The starting design is a 71-residue helical minibinder that lays its second helix along the nucleoid-associated protein Cflav_PD1545 from bacteria.

Target sequence: MSSIGKLMKQAARMQQQMEEIQAQLAARTVEATSGGGAVKVVARCDGTLASIKVDPQALNPADAQLVEDMILTATNQALAQAKDISNKEMGKVTSGFNLPGLT

Starting design: PSQEFLDGLPVDKMFLAQMIHPQDIILAILNEADRLFKEEGVKDKDLKKGVDDFLDFIKRQKARDIKEFNN

Computed backbone of the complex, before any changes:
């Protein structure tokens, strides 16, 4: 196998791993809550939101900002978890790579 | 919640930025293959087409992801 052919196989393998991990991340979810569980947000590890659920007992029209803050808090926490998972999983694509001059 | 806080949510930008680094590594591998192809005078036309096509594909993907990151 030529050195060029070997490099092409490395590139193709990395691209395939990247695509497989992207698909895995899109199917994987994380969850966060706020307000003692009054708000629950489920995020996908591709950075999208799957659901937001609010306990009706937390709904107070006189204080809409409270529930808005709880939603935002749970959303940011869920997305932070998704980011950590995405970074770790995508890091696997690059950690197996060993090209002279790139290590 | 303030608009500044909402605007700071990095959902799309976070995932676009994560794609660029692996793409840059793949481009580095392919550019090394292309450099060796030229330097060694290899005449395998199917291999050259494969290198050129793969380079073009990754460059297009990266350009698309950068464009979406900036939008």
């Amino acid at each position: 196998m030529s050195s060029i052919g070997k490099l092409m196989k490395q590139a193709a393998r990395m691209q395939q791993q990247m695509e497989e991990i992207q698909a895995q991340l899109a199917a994987r979810t994380v969850e966060a809550t706020s307000g003692g569980g009054a708000v629950k947000v489920v995020a996908r590890c591709d950075g999208t939101l799957a659901s937001i659920k609010v306990d009706p007992q937390a709904l107070n029209p006189a204080d809409a900002q409270l529930v808005e803050d709880m939603i935002l808090t749970a959303t940011n926490q869920a997305l932070a978890q998704a980011k950590d998972i995405s970074n770790k999983e995508m890091g696997k694509v690059t950690s197996g790579f060993n090209l002279p001059g790139l290590t | 919640p303030s608009q500044e806080f909402l605007d700071g949510l990095p959902v799309d930008k976070m995932f676009l930025a994560q794609m660029i680094h692996p793409q840059d590594i793949i481009l580095a591998i392919l550019n090394e293959a292309d450099r060796l192809f030229k330097e060694e005078g290899v005449k395998d036309k199917d291999l050259k087409k494969g290198v050129d096509d793969f380079l073009d594909f990754i460059k297009r993907q990266k350009a698309r992801d950068i464009k979406e990151f900036n939008n």

Every structure and effect described here comes from structure prediction, and binding has not been measured.

The interface is mostly hydrophobic. Early in the binder's second helix, Gln18 hydrogen-bonds to target Ser86 and Asn87. Further along, binder Pro22, Ile25, Ile26 and Ile29 cover a surface that includes target Ala11, Met14, Met90 and Phe97. The end of this helix and the third helix meet target Ile4 and Met8. Each mutant is built from the best design so far, the incumbent, and compared with it. Swaps always refer to binder residues.

## Mutant 1: positions 1 and 54

Pro1→Asn changes a loop residue with no lasting target contact. Phe54→Val shrinks a third-helix ring that rests on target Met8, Ala11, Ala12 and Gln15. The modelled interaction gets much weaker, and the binder cannot be placed reliably. Valine is probably too short to cover the ring's patch.

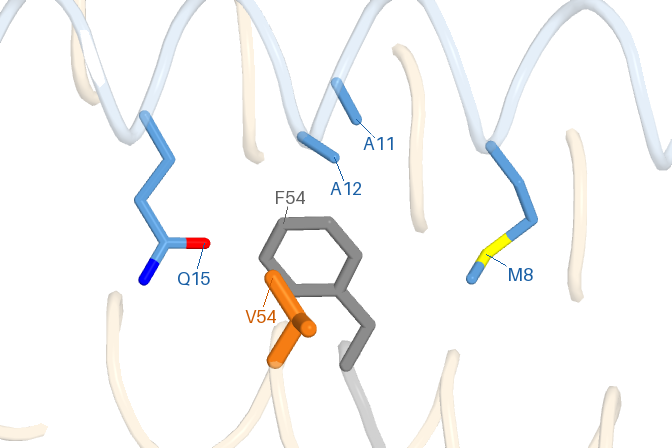
Phe54→Val beside target Met8, Ala11, Ala12 and Gln15, with the old side chain gray, the new one orange and target residues blue. Only one of the repeated predictions is pictured each time, with dashes for its possible hydrogen bonds; the description keeps to bonds found in a majority of the models.

## Mutant 2: positions 1 and 29

Pro1→Ala, at the free terminus, accompanies Ile29→Val, which trims a second-helix residue touching target Leu7, Ala11 and Phe97. The pair is predicted to weaken binding greatly, leaving no dependable arrangement of the chains. Valine lacks just one carbon, so the starting interface may rely on filling this spot closely.

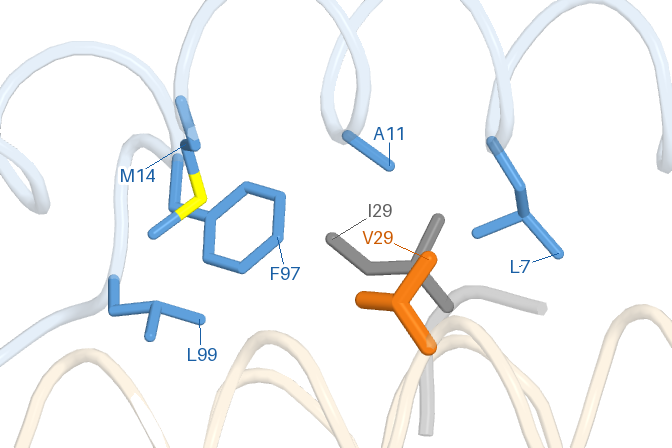
Ile29→Val with target Leu7, Ala11, Met14 and Phe97.

## Mutant 3: positions 30 and 54

Leu30→Met and Phe54→Tyr alter residues that approach target Met8 and Ala11 from the second and third helices. Together they are predicted to be very harmful, and the binder's position becomes uncertain. Burying a tyrosine hydroxyl could be costly, as could methionine's extra flexibility.

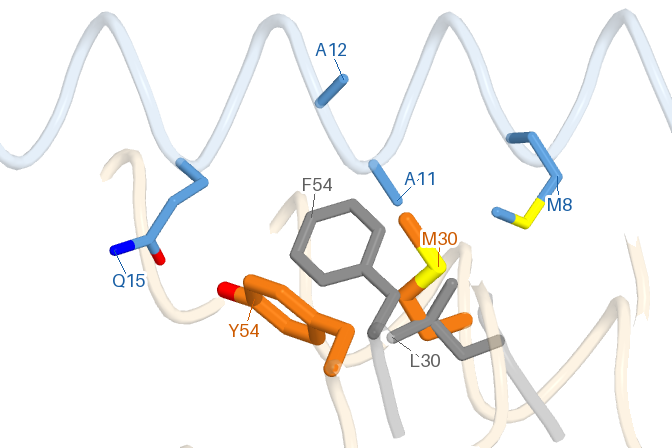
Phe54→Tyr and Leu30→Met, laid onto the earlier pose, near target Met8, Ala11, Ala12 and Gln15.

## Mutant 4: positions 36 and 47

Leu36→Met in the second helix and Leu47→Phe in the third replace leucines that both lean on target Ile4. Predicted binding diminishes sharply, with no trustworthy complex to inspect. A rigid ring may crowd this corner, though the methionine could also be responsible.

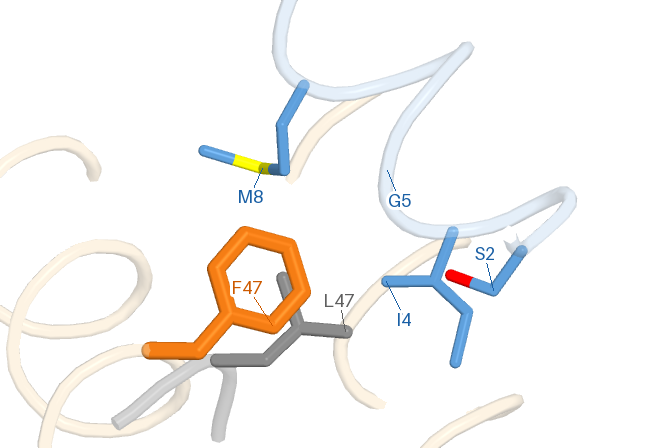
Leu47→Phe near target Ser2, Ile4, Gly5 and Met8.

## Mutant 5: positions 18 and 23

In the second helix, Gln18→Thr shortens the hydrogen-bonding partner of target Ser86 and Asn87, while Gln23→Val changes a neighbour of target Met18. The modelled interaction gets weaker and its geometry is unresolved. Threonine may not reach the polar partners, and both new residues branch at the beta carbon, which helices tend to disfavor.

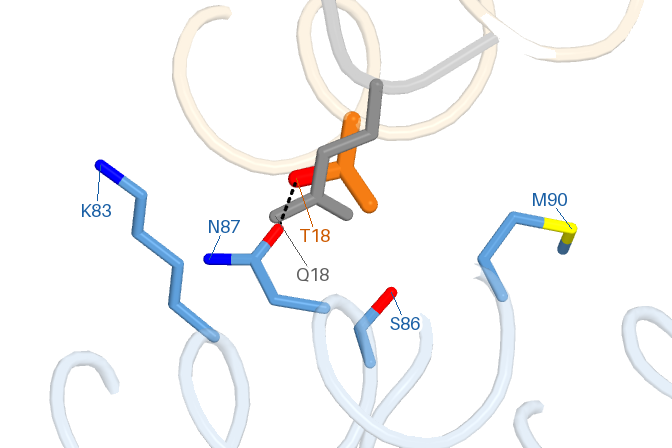
Gln18→Thr with target Lys83, Ser86, Asn87 and Met90.

## Mutant 6: positions 26 and 32

Ile26→Val and Glu32→Asp each remove a carbon from a second-helix side chain. Ile26 lies against target Met14 and Gln15, and Glu32 against target Leu7. These swaps are predicted to diminish binding greatly, and no clear docking emerges. Reduced reach is a plausible cause, along with aspartate's low helix preference.

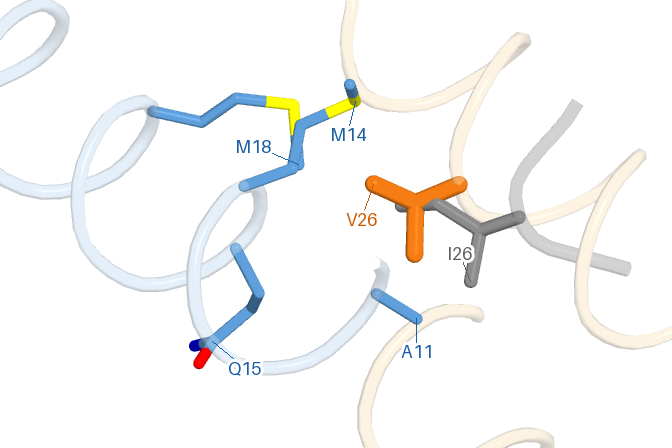
Ile26→Val among target Ala11, Met14, Gln15 and Met18.

## Mutant 7: positions 26 and 40

Ile26→Met puts an unbranched chain at the contact with target Met14 and Gln15. Glu40→Met removes a charge that only grazes target Ser3 and Ile4. The modelled interaction becomes far weaker, and the new contacts cannot be read reliably. Alongside mutant 6, this hints that position 26 prefers isoleucine's shape, although neither mutant changes it alone.

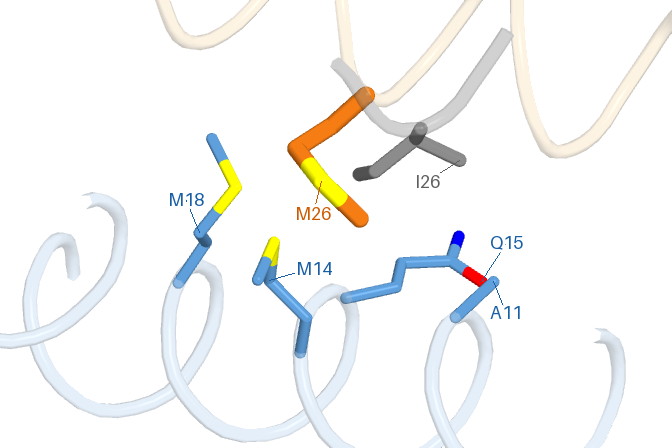
Ile26→Met among target Ala11, Met14, Gln15 and Met18.

## Mutant 8: positions 51 and 57

On the third helix, Val51→Lys brings a charge to the contact with target Met8, and Phe57→Leu replaces a ring that brushes target Gln15. The combination is predicted to be strongly harmful, with no settled binding mode. Lysine likely suits the greasy methionine poorly, and losing the ring might also disturb the binder's fold.

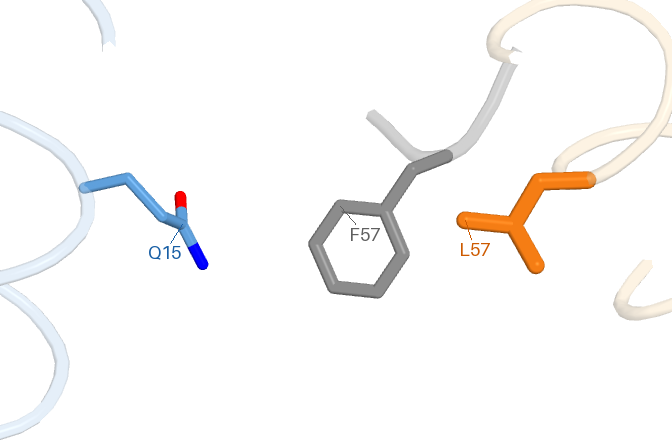
Phe57→Leu, laid onto the earlier pose, beside target Gln15.

## Mutant 9: positions 22 and 29

Pro22→Ile replaces a second-helix proline touching target Met90 and Thr94. Ile29→Met lengthens the residue over target Leu7, Ala11 and Phe97. The pair is predicted to boost binding greatly, and both swaps enter the incumbent.

Ile22 meets target Met14, Met18, Val93 and Thr94. Met29 keeps its predecessor's partners and adds target Gln10 and Met14. Elsewhere, binder Gln3 gains a hydrogen bond to target Asn87, and the backbones of binder Leu6 and Asp7 bond to target Lys83, while binder Val11 and Phe15 lose some earlier contacts. Removing proline may regularize the helix while the larger hydrophobic surface fits the target's methionines, but the swaps cannot be credited separately.

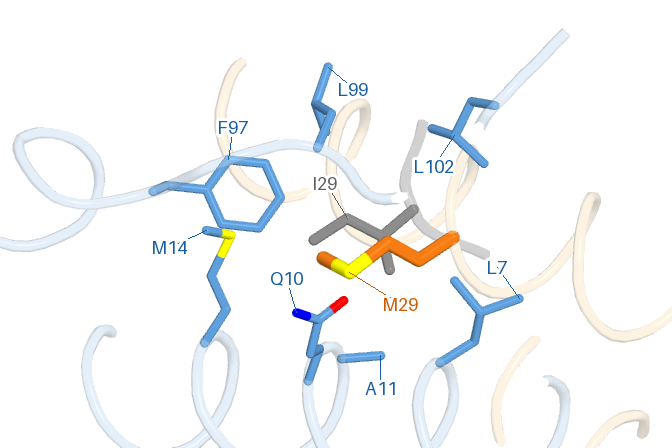
Ile29→Met with target Leu7, Gln10, Ala11, Met14 and Phe97.

## Mutant 10: positions 22 and 54

Ile22→Val trims the new contact with target Met14, Met18, Val93 and Thr94. Phe54→Leu removes the ring over target Met8, Ala11, Ala12 and Gln15. The swaps are predicted to be harmless but offer no gain, so the incumbent stays. Val22 gives up target Thr94 and Leu54 gives up target Gln15. Both retain their nonpolar partners, which may be what counts.

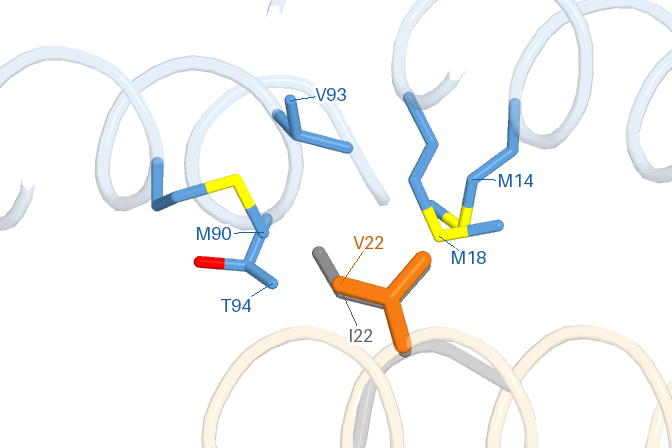
Ile22→Val with target Met14, Met18, Val93 and Thr94.

## Mutant 11: positions 14 and 54

Met14→Lys changes a binder residue lying along target Lys83, Ser86 and Asn87, and Phe54→Leu again replaces the ring spanning target Met8 to Gln15. Predicted binding is about the same, and neither swap is kept.

Leu54 sits as in mutant 10, while Lys14 retains only target Asn87. The hydrogen bonds from binder Gln3, Leu6 and Asp7 disappear, perhaps because the new charge repels target Lys83. Added contacts, including binder Met19 against target Met90, may compensate.

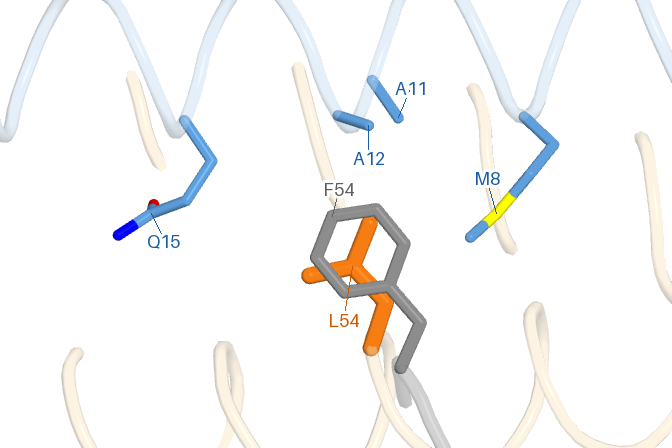
Phe54→Leu beside target Met8, Ala11, Ala12 and Gln15.

## Mutant 12: positions 29 and 37

Met29→Ile restores the starting residue where methionine touches target Leu7, Gln10, Ala11, Met14 and Phe97. Phe37→Met alters a contact with target Ile4. The modelled interaction is essentially unchanged, and the incumbent stands. Ile29 loses only target Met14, and Met37 still reaches target Ile4. This suggests that Ile22 supplies much of mutant 9's gain, unless Met37 is masking a loss.

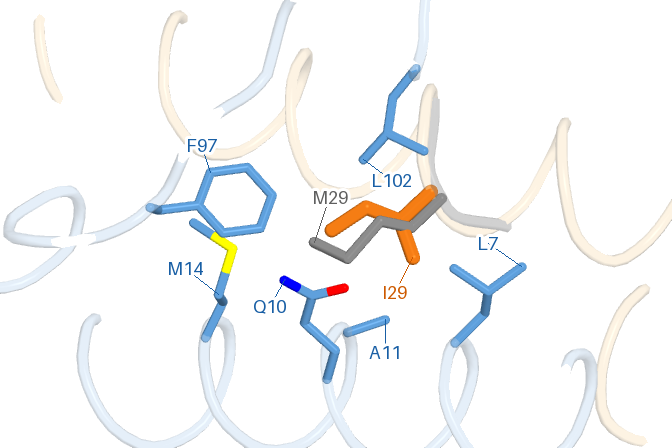
Met29→Ile with target Leu7, Gln10, Ala11, Met14 and Phe97.

## Mutant 13: positions 15 and 58

Phe15→Ser removes a second-helix ring that now contacts target Gln22, Leu25 and Met90. Ile58→Tyr enlarges a third-helix residue that skims target Gln15. This mutant is predicted to weaken binding severely.

Ser15 hydrogen-bonds to target Gln22 and Tyr58 to target Gln15, but the binder shifts and its first helix loses the bonds to target Lys83 and Asn87. The new polar contacts apparently cannot make up for these losses and the missing hydrophobic bulk.

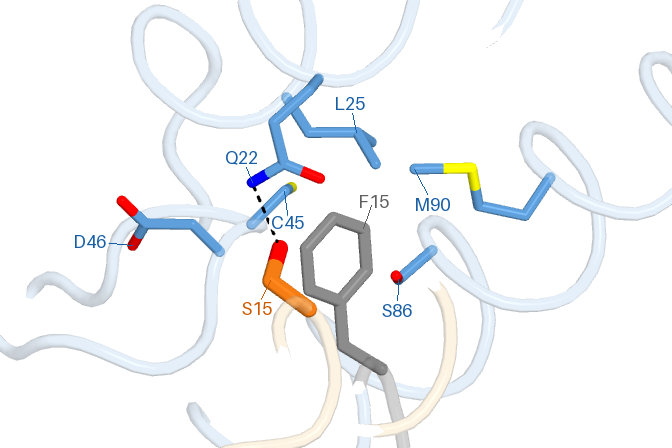
Phe15→Ser near target Gln22, Leu25, Asp46 and Met90.

## Mutant 14: positions 9 and 54

Leu9→Gln changes a loop residue whose backbone bonds to target Lys83. Phe54→Ile replaces the ring on target Met8, Ala11, Ala12 and Gln15. The modelled interaction gets weaker. Gln9 preserves the backbone bond, but Ile54 makes only glancing contact with target Met8 and Gln15. Since leucine is tolerated and the valine mutant fares badly, beta branching may fit poorly here, though Gln9 could contribute.

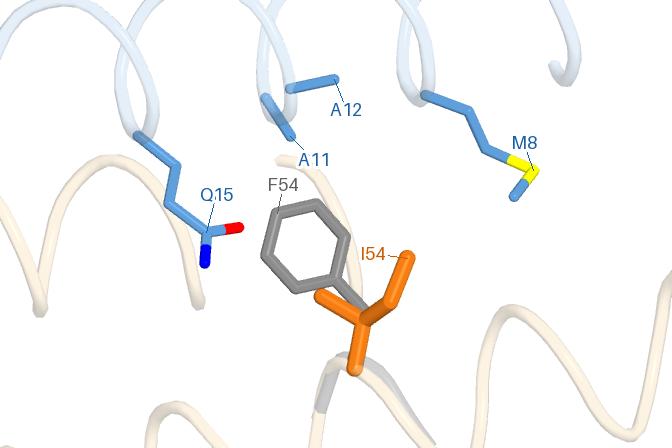
Phe54→Ile beside target Met8, Ala11, Ala12 and Gln15.

## Mutant 15: positions 18 and 35

Gln18→Tyr enlarges a residue that bonds to target Asn87 and touches target Met90. Arg35→Tyr changes a second-helix site with no persistent target partner. The pair is predicted to be neutral and is not carried forward.

Tyr18 keeps both interactions and extends to target Gly91 and Thr94, while Tyr35 remains unengaged. Losses nearby, such as binder Met29 leaving target Phe97, may cancel any benefit.

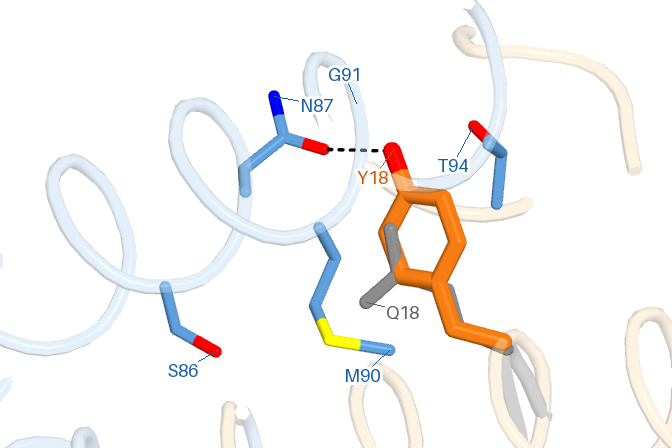
Gln18→Tyr with target Asn87, Met90, Gly91 and Thr94.

## Mutant 16: positions 15 and 51

Phe15→Ile puts a smaller hydrophobe in place of the ring against target Gln22, Leu25 and Met90. Val51→Ile adds a carbon beside target Met8. The modelled interaction gets much stronger, and this mutant becomes the incumbent.

Ile15 settles against target Asp46 and Ser86, and Ile51 stays on target Met8. Binder Val11 gains target Asp46 and binder Leu30 gains target Met8, while binder Phe37 and Phe54 let go of target Ile4 and Met8, respectively. A compact nonpolar residue at 15 may seat the helix better, and Ile51 may cover the methionine more fully. Either or both could explain the gain.

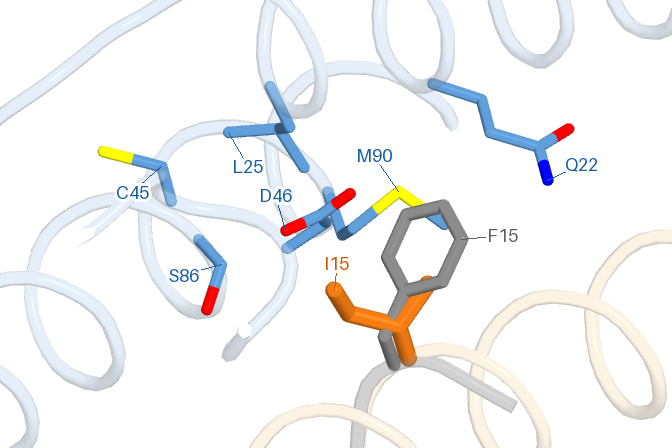
Phe15→Ile near target Gln22, Leu25, Asp46, Ser86 and Met90.

## What the target wants

The best design overall is mutant 16, which carries Phe15→Ile, Pro22→Ile, Ile29→Met and Val51→Ile. It is predicted to bind far more strongly than the start, with a confidently modelled interface.

Final design: PSQEFLDGLPVDKMILAQMIHIQDIILAMLNEADRLFKEEGVKDKDLKKGIDDFLDFIKRQKARDIKEFNN

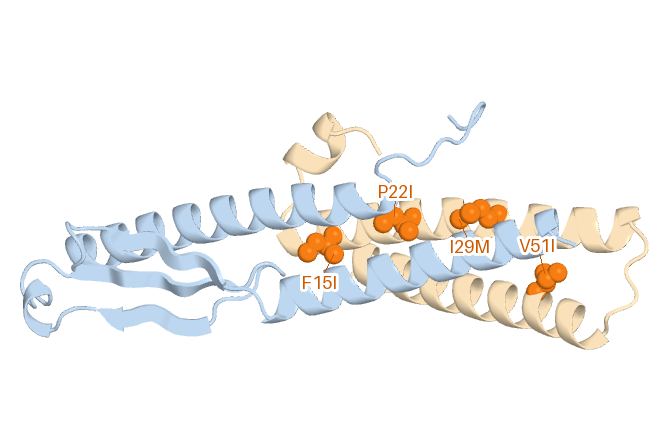
The final complex, with the target pale blue, the binder pale orange and the side chains that differ from the start as orange spheres.

The predictions favor a continuous hydrophobic face at binder positions 22, 25, 26, 29 and 30, set against target Leu7, Met8, Ala11, Met14, Met18, Val93 and Phe97. Position 22 does well with isoleucine or valine, and 26 with isoleucine. With Ile22 present, 29 accepts methionine or isoleucine. Around target Ile4 to Ala12, the favored binder residues are leucine at 36 and 47, isoleucine at 51, and phenylalanine or leucine at 54.

At the more polar end, the predictions favor isoleucine at binder position 15 and a side chain at 18 long enough to hydrogen-bond to target Asn87, such as glutamine or tyrosine. The best design also offers backbone hydrogen bonds to target Lys83.

The choices to avoid are those seen in the weaker predicted binders: proline at 22, shortened side chains at 18, 26, 29 or 32, methionine at 26, serine at 15, phenylalanine at 47, lysine at 51, and valine, isoleucine or tyrosine at 54. Because the swaps come in pairs, each single-position preference remains an inference.